# Fitting a minibinder to a DUF2089 protein

The surface this binder covers is mostly helical, a stretch of aromatic and aliphatic side chains bordered by charged residues and a loop near the N-terminus. It belongs to a DUF2089 domain-containing protein from Bacillota.

Target sequence: MNKDEIPAWILSLDNEDIEFIRKFVLSSGSLKQIAKGYGVSYPTVRIRLDRIIQKIEMNVDLEKEPLISYVKQLAIENRINLDDAKNIIEKYKSERMNNNE

Starting minibinder, 64 residues: SSSPSIRAFIRLLGEVFVYFAAKMAKISPDPERYRRLRRELREAIERGDNKRILEVLASFLASS

In silico complex, binder last:
């Protein structure tokens, strides 16, 4: 399986997330139909959707933000703590939203 | 409410697939398939037509 043929935002999701997105699209966004198909409650499906949204928004930002990529690389190189890297990225995103007013 | 979150998610999916289609049109042996996907998604996003975004994506996925 060649990872270069798959969009980066898809690679950031696990297989279960990707299948959920496929079902979401094919059901025309009907969370009730998805809940029925999985045999779970509607709130369970809603929590899962919210989590997937969070993952996608984060990875779209990363692809478009060289600074975020650099901070993550510092953490990989053990030059900053992983928790600190997450906090820096989160604070950067918050400040960027304020500046886009 | 949950409705604004779902609308934002559908728009996000549409925009991500516009990006995907642009990249695939440069390397695919069938670039017109991806240019059409990109064009139809951009039109639906501009109109705020979430139902159309899902229809375009579903049609693309079914033809894959």
């Amino acid at each position: 399986m060649n990872k270069d043929e798959i969009p980066a935002w898809i690679l950031s999701l696990d297989n279960e997330d990707i299948e959920f997105i496929r079902k979401f699209v094919l059901s025309s966004g009907s969370l009730k139909q998805i809940a029925k198909g999985y045999g779970v409650s509607y709130p369970t499906v809603r929590i899962r959707l919210d989590r997937i949204i969070q993952k996608i928004e984060m990875n779209v930002d990363l692809e478009k933000e060289p600074l975020i990529s650099y901070v993550k690389q510092l953490a990989i190189e053990n030059r900053i703590n992983l928790d600190d890297a997450k906090n820096i990225i989160e604070k950067y995103k918050s400040e960027r939203m304020n500046n886009n007013e | 409410s949950s409705s604004p979150s779902i609308r934002a998610f559908i728009r996000l999916l549409g925009e991500v697939f516009v990006y995907f289609a642009a990249k695939m049109a440069k390397i695919s042996p069938d670039p017109e398939r991806y240019r059409r996907l990109r064009r139809e998604l951009r039109e639906a996003i501009e109109r705020g037509d979430n139902k159309r975004i899902l229809e375009v994506l579903a049609s693309f996925l079914a033809s894959s």

Everything said here about structures and binding comes from computational prediction rather than measurement. Each step alters the template, meaning the best design so far, and is judged against it.

## Leu57 to Ala

The starting design has no reliable placement on the target, so Leu57, in binder helix 3, has no contacts to inspect. What happens when it shrinks to alanine?

Predicted binding is greatly improved, and this design becomes the template. The binder now has a defined position, with Ala57 just grazing the target's Val25. Leucine probably takes up too much room for the helix to settle there.

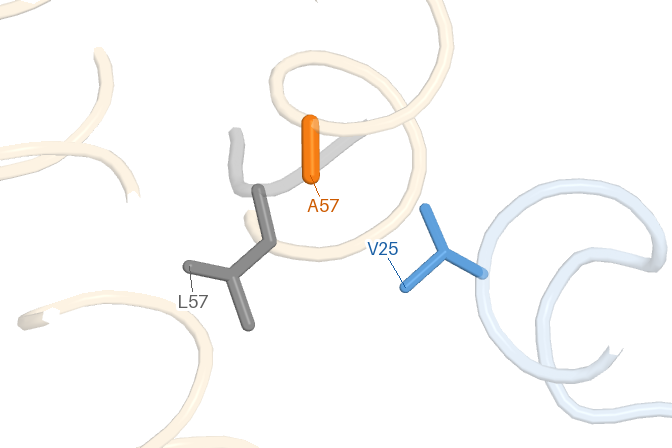
Leu57 to Ala beside target Val25, with the old side chain gray, the new one orange and target residues blue. The close-ups each come from a single predicted structure, whose polar contacts are dashed; some don't hold up in repeat predictions, and the text doesn't count them.

## Leu12 to Tyr

Leu12, in binder helix 1, rests against the target's Trp9. How does tyrosine fare in its place?

The change improves predicted binding and is carried forward. Tyr12 keeps the contact with Trp9, reaches the target's Ile56, Glu57 and Val60, and hydrogen-bonds to Glu57. Its ring likely spans more of the nonpolar surface, while its hydroxyl suits the acidic neighbor.

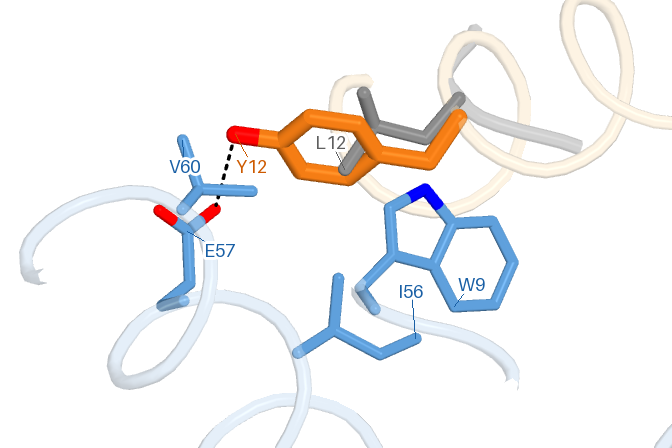
Leu12 to Tyr among target Trp9, Ile56, Glu57 and Val60.

## Tyr19 to Ala

Further along binder helix 1, Tyr19 lies across the target's Asp4, Glu5, Ile6 and Pro7. What follows from cutting it back to alanine?

Predicted binding is essentially unchanged, and the template keeps tyrosine. Ala19 loses only Pro7, while target Asp4 gains a contact with binder Ala22 and a salt bridge with binder Arg42. These gains may offset the missing ring.

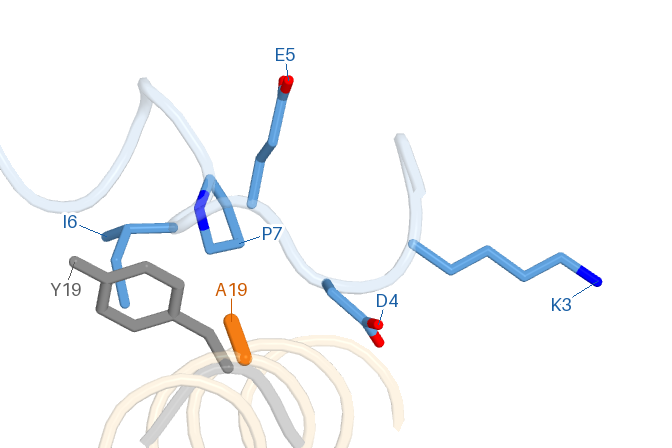
Tyr19 to Ala beside the target segment from Lys3 to Pro7.

## Ile6 to Val

The binder's Ile6, early in helix 1, leans on target Leu49. What does valine, one carbon smaller, do here?

It leaves predicted binding about the same and is not adopted. Val6 only brushes the target's Arg46, Leu49 and Ile53, which suggests that snug packing at this position is not essential.

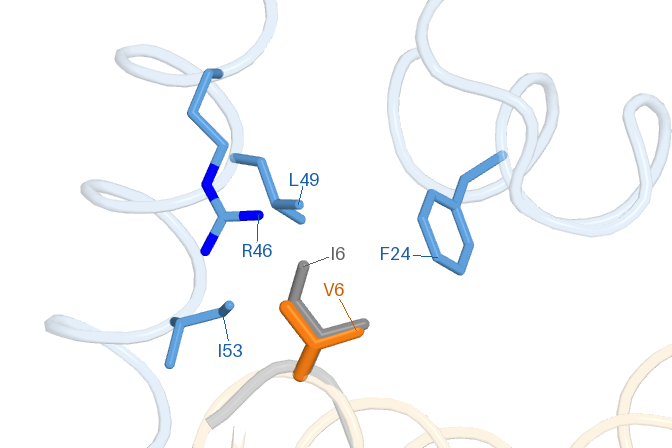
Ile6 to Val near target Phe24, Arg46, Leu49 and Ile53.

## Ile6 to Ala and Tyr12 to Ala

Binder Ile6 meets target Leu49, and binder Tyr12 covers target Trp9, Ile56, Glu57 and Val60. What if both become alanine?

Predicted binding is greatly reduced, and the binder can no longer be placed with confidence. Removing both side chains probably strips helix 1 of too much contact surface, though their separate shares are unknown.

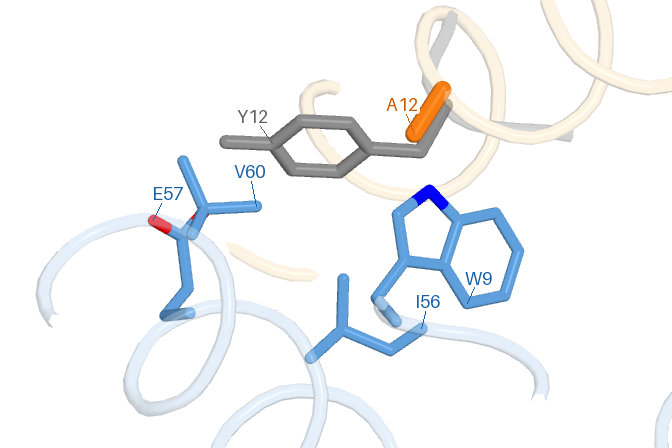
Tyr12 to Ala, overlaid on the template's pose, with target Trp9, Ile56, Glu57 and Val60.

## Tyr19 to Trp

The binder's Tyr19 runs along the target from Asp4 to Pro7. How does tryptophan's larger ring compare?

There is no appreciable change in predicted binding, so the template stands. Trp19 contacts the target's Glu5, Ile6 and Pro7 but gives up Asp4. With alanine also tolerated, size seems to matter little here.

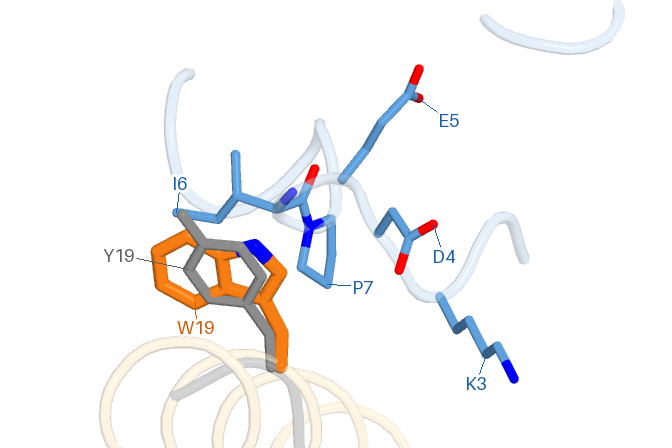
Tyr19 to Trp beside target residues Lys3 through Pro7.

## Phe9 to Tyr and Leu61 to Thr

Phe9 of binder helix 1 nestles among the target's Ile21, Phe24, Leu49, Ile53 and Ile56. Leu61 of binder helix 3 lies against target Arg22, Val25 and Leu26. What comes of making them tyrosine and threonine, respectively?

The pair sharply reduces predicted binding, and no dependable complex emerges. Burying a hydroxyl in a nonpolar pocket is usually costly, and threonine offers less hydrophobic surface than leucine. Either or both could be responsible.

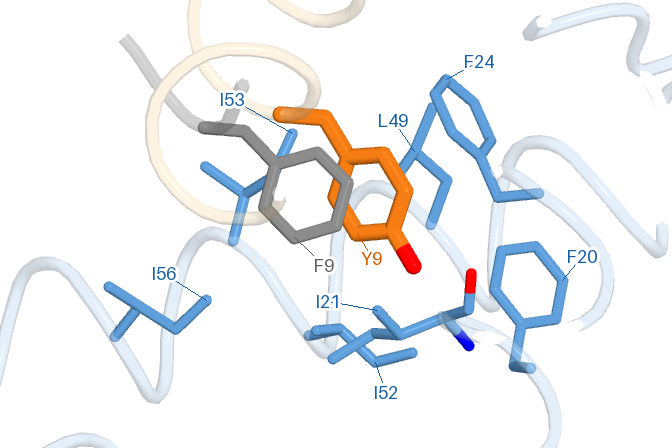
Phe9 to Tyr amid target Ile21, Phe24, Leu49, Ile52, Ile53 and Ile56.

## Tyr19 to Arg

The target segment under binder Tyr19 comprises Asp4, Glu5, Ile6 and Pro7. What is the effect of offering it arginine?

Predicted binding is greatly reduced. Arg19 retains only the contact with target Pro7 and forms no salt bridge to the nearby acids. Tyrosine, alanine and tryptophan all stay against target Glu5 and Ile6, so losing those may matter, but the contacts do not fully explain so large a drop.

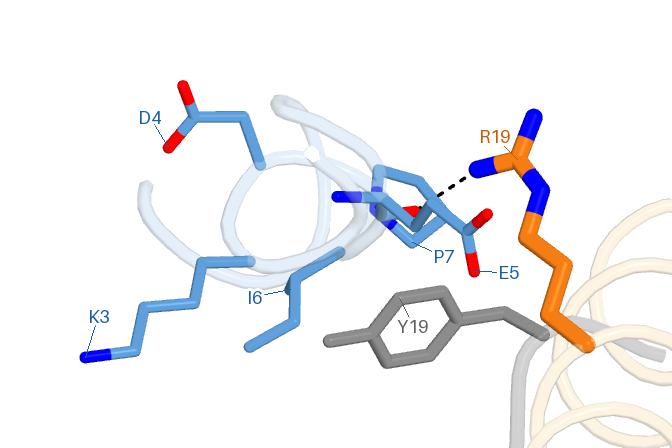
Tyr19 to Arg with target Lys3, Asp4, Glu5, Ile6 and Pro7.

## Lys23 to Tyr

Lys23, late in binder helix 1, makes glancing contact with target Asp4. What happens with tyrosine there?

Predicted binding stays much as it was, and lysine remains in the template. Tyr23 finds no lasting partner on the target, although binder Ala57 sits more closely against target Val25. Position 23 appears to lie at the fringe of the interface.

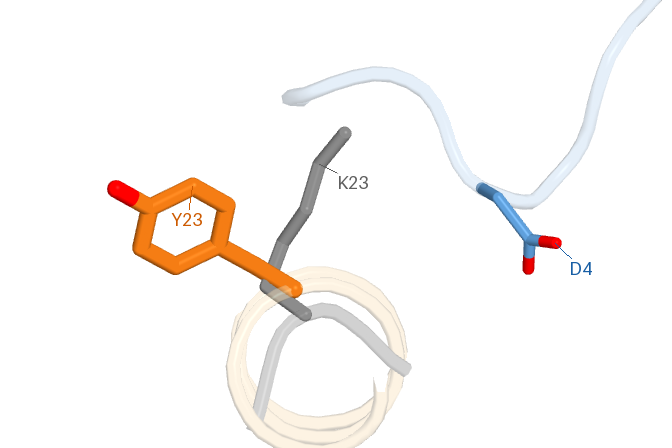
Lys23 to Tyr near target Asp4.

## Phe9 to Ile and Tyr19 to Arg

Binder Phe9 occupies the pocket lined by target Ile21, Phe24, Leu49, Ile53 and Ile56, while binder Tyr19 covers target Asp4 through Pro7. How does the design respond to isoleucine at 9 and arginine at 19?

A large reduction in predicted binding follows, leaving the binder's position uncertain. Arg19 causes a large loss by itself, so this step cannot tell us whether isoleucine suits the pocket.

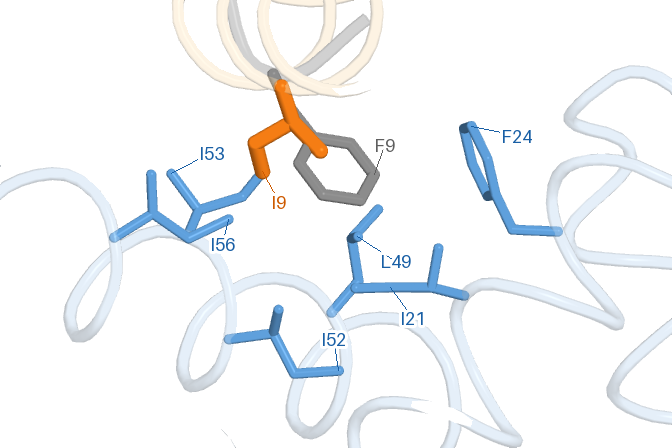
Phe9 to Ile, overlaid on the template's pose, with target Ile21, Phe24, Leu49 and Ile56.

## Ile10 to Leu

In helix 1, the binder's Ile10 presses against target Phe24. What does its isomer leucine do?

Leucine greatly reduces predicted binding. It still meets target Phe24, but binder Leu13 moves from that ring to target Val25. The different branching may disturb the fit around Phe24, although this modest rearrangement is only a partial explanation.

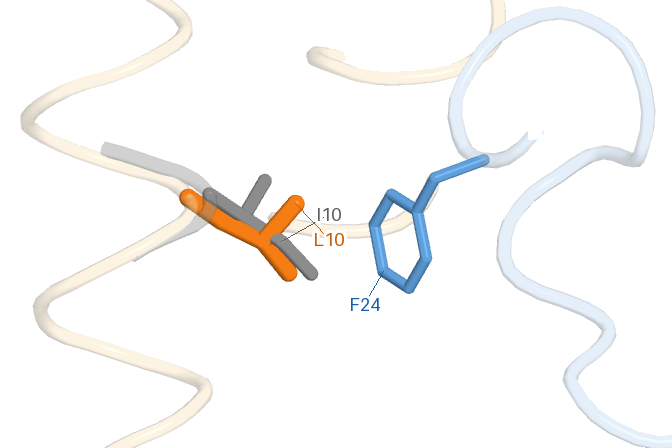
Ile10 to Leu beside target Phe24.

## Phe9 to His and Tyr12 to Ser

Binder Phe9 sits in the hydrophobic pocket by target Phe24, and binder Tyr12 spans target Trp9, Ile56, Glu57 and Val60. What if they become histidine and serine, respectively?

Predicted binding is severely reduced, with no trustworthy arrangement of the two chains. Smaller, more polar side chains are probably a poor match for this oily surface, but neither change is tested alone.

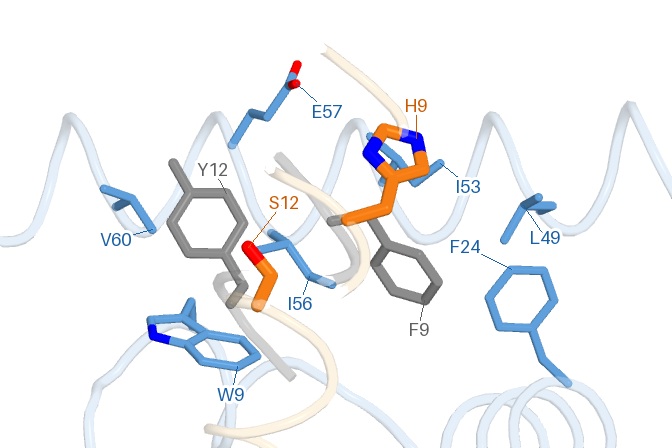
Phe9 to His and Tyr12 to Ser with target Trp9, Phe24, Leu49, Ile56 and Glu57.

## Ala57 to Thr

The binder's Ala57 lightly touches target Val25. How does threonine fare at this point on helix 3?

The result is greatly reduced predicted binding. Thr57 also just grazes Val25, so the contacts alone give no reason. Since both leucine and threonine do far worse than alanine, a shortage of space is the likeliest reading.

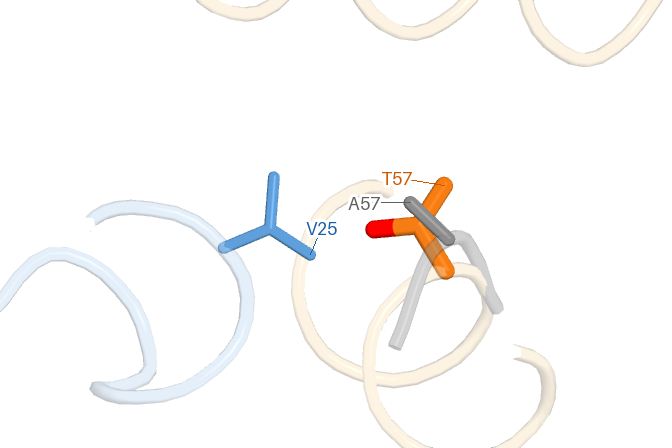
Ala57 to Thr beside target Val25.

## Leu54 to Phe and Ala58 to Phe

On binder helix 3, Leu54 contacts the target's Phe24, Val25 and Ser28, and Ala58 skims the target's Val25 and Leu26. What does phenylalanine at both positions bring?

Together they reduce predicted binding by a wide margin, and the binder has no convincing placement. One or both rings may crowd a helix that needs to lie close to the target.

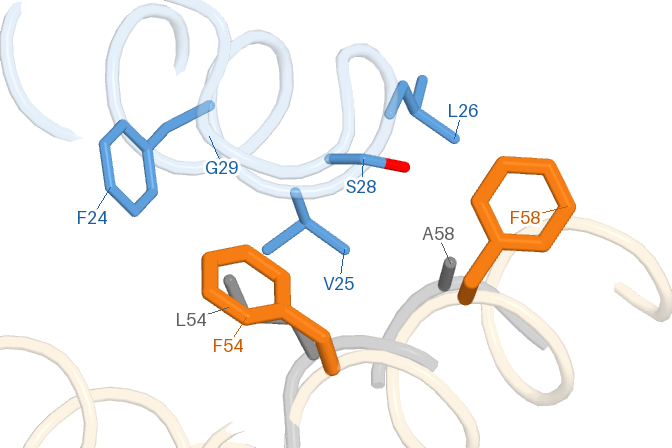
Leu54 to Phe and Ala58 to Phe with target Phe24, Val25, Leu26, Ser28 and Gly29.

## Ile6 to Tyr and Ala8 to Tyr

In binder helix 1, Ile6 rests on target Leu49, and Ala8 only just reaches target Glu57. What happens when each becomes tyrosine?

Predicted binding is much reduced. Tyr6 contacts target Phe24 as well as Leu49, and Tyr8 still only brushes Glu57. These contacts do not account for the loss, though the added bulk might strain the fit.

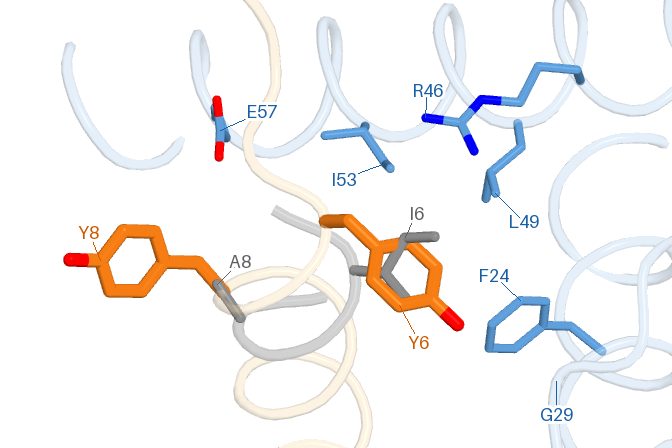
Ile6 to Tyr and Ala8 to Tyr near target Phe24, Arg46, Leu49, Ile53 and Glu57.

## Ser2 to Pro and Val16 to Met

Ser2, in the binder's opening loop, has no consistent target contact, while Val16 in helix 1 lies against the target's Pro7 and Trp9. How do proline at 2 and methionine at 16 affect the design?

Predicted binding is improved, and both changes enter the template. Pro2 still lacks a stable partner, and Met16 keeps target Trp9 while trading Pro7 for target Ile10. Elsewhere, binder Ser5 gains a hydrogen bond to target Arg46, binder Phe9 reaches target Ile52, and binder Ala57 settles onto target Val25. Methionine's long, flexible side chain may seat the helix better, but proline could also contribute by stiffening the start of the chain.

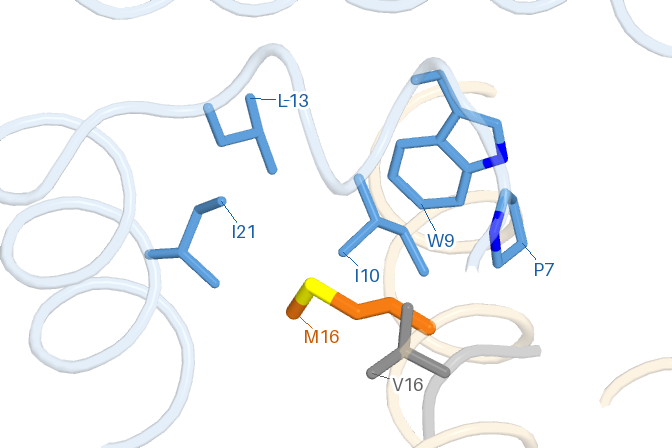
Val16 to Met among target Pro7, Trp9, Ile10, Leu13 and Ile21.

## Leu13 to Arg and Tyr19 to His

In helix 1 of the new template, Leu13 contacts target Ile21 and Phe24, and Tyr19 contacts target Glu5, Ile6 and Pro7. What follows from arginine at 13 and histidine at 19?

This combination greatly reduces predicted binding and yields no reliable complex. A charge forced against nonpolar Ile21 and Phe24 is a plausible cause, though histidine may share the blame.

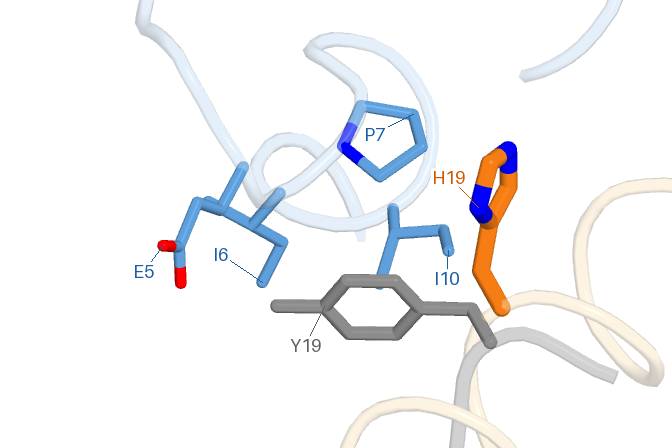
Tyr19 to His, overlaid on the template's pose, with target Glu5, Ile6, Pro7 and Ile10.

## Leu61 to Pro

Near the end of binder helix 3, Leu61 covers the target's Arg22, Val25 and Leu26. What does proline do there?

Predicted binding is reduced, and the template keeps leucine. Pro61 holds no persistent contact with the target, and a new salt bridge between binder Lys23 and target Asp4 does not make up the difference. Proline probably lacks the reach of leucine and may also fray the helix.

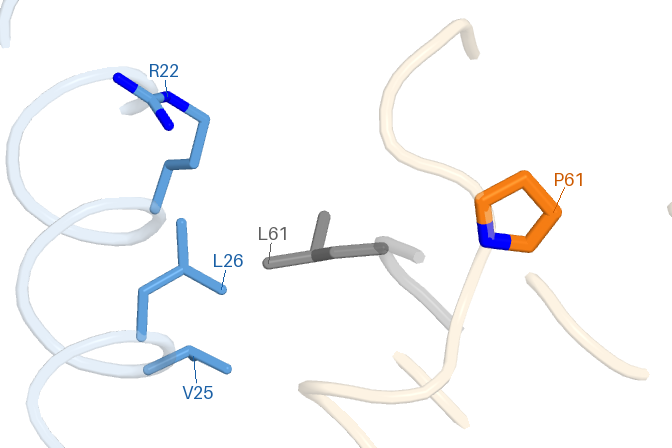
Leu61 to Pro beside target Arg22, Val25 and Leu26.

## The design with Pro2, Tyr12, Met16 and Ala57

The best design combines Leu57 to Ala, Leu12 to Tyr, Ser2 to Pro and Val16 to Met. Its predicted binding is greatly improved over the start, and its interface is modelled with confidence.

Final sequence: SPSPSIRAFIRYLGEMFVYFAAKMAKISPDPERYRRLRRELREAIERGDNKRILEVAASFLASS

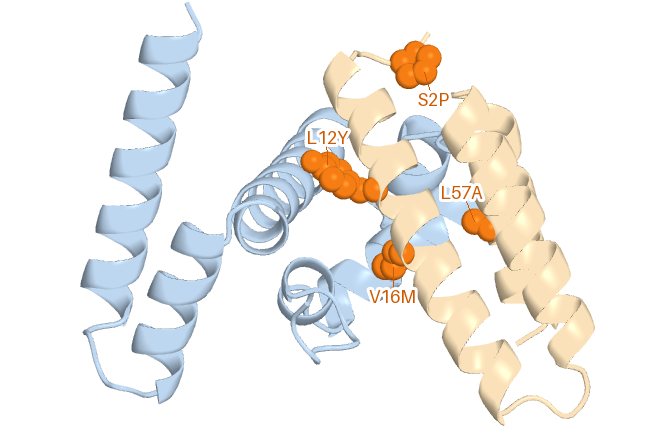
The whole final complex, with the target pale blue, the binder pale orange and side chains that differ from the start as orange spheres.

The predictions favor a hydrophobic face on binder helix 1. Its Phe9 fills the pocket between target Phe24 and Ile56, its Ile10 and Leu13 lie against that same Phe24, and its Tyr12 bridges target Trp9 and Glu57. Binder Met16, gained together with Pro2, joins binder Phe20 on target Ile10, while binder Ser5 supplies a hydrogen bond to target Arg46. Around target Val25, the favored binder residues are Phe17, Leu54, Leu61 and a small alanine at 57.

Binder position 6 accepts valine, 19 accepts alanine or tryptophan, and 23 accepts tyrosine. The predictions disfavor leucine at 10, arginine at 19, leucine or threonine at 57, and proline at 61. Less certainly, since the evidence comes from paired changes, they also argue against making the central hydrophobic face more polar or adding aromatic bulk at 6, 8, 54 and 58.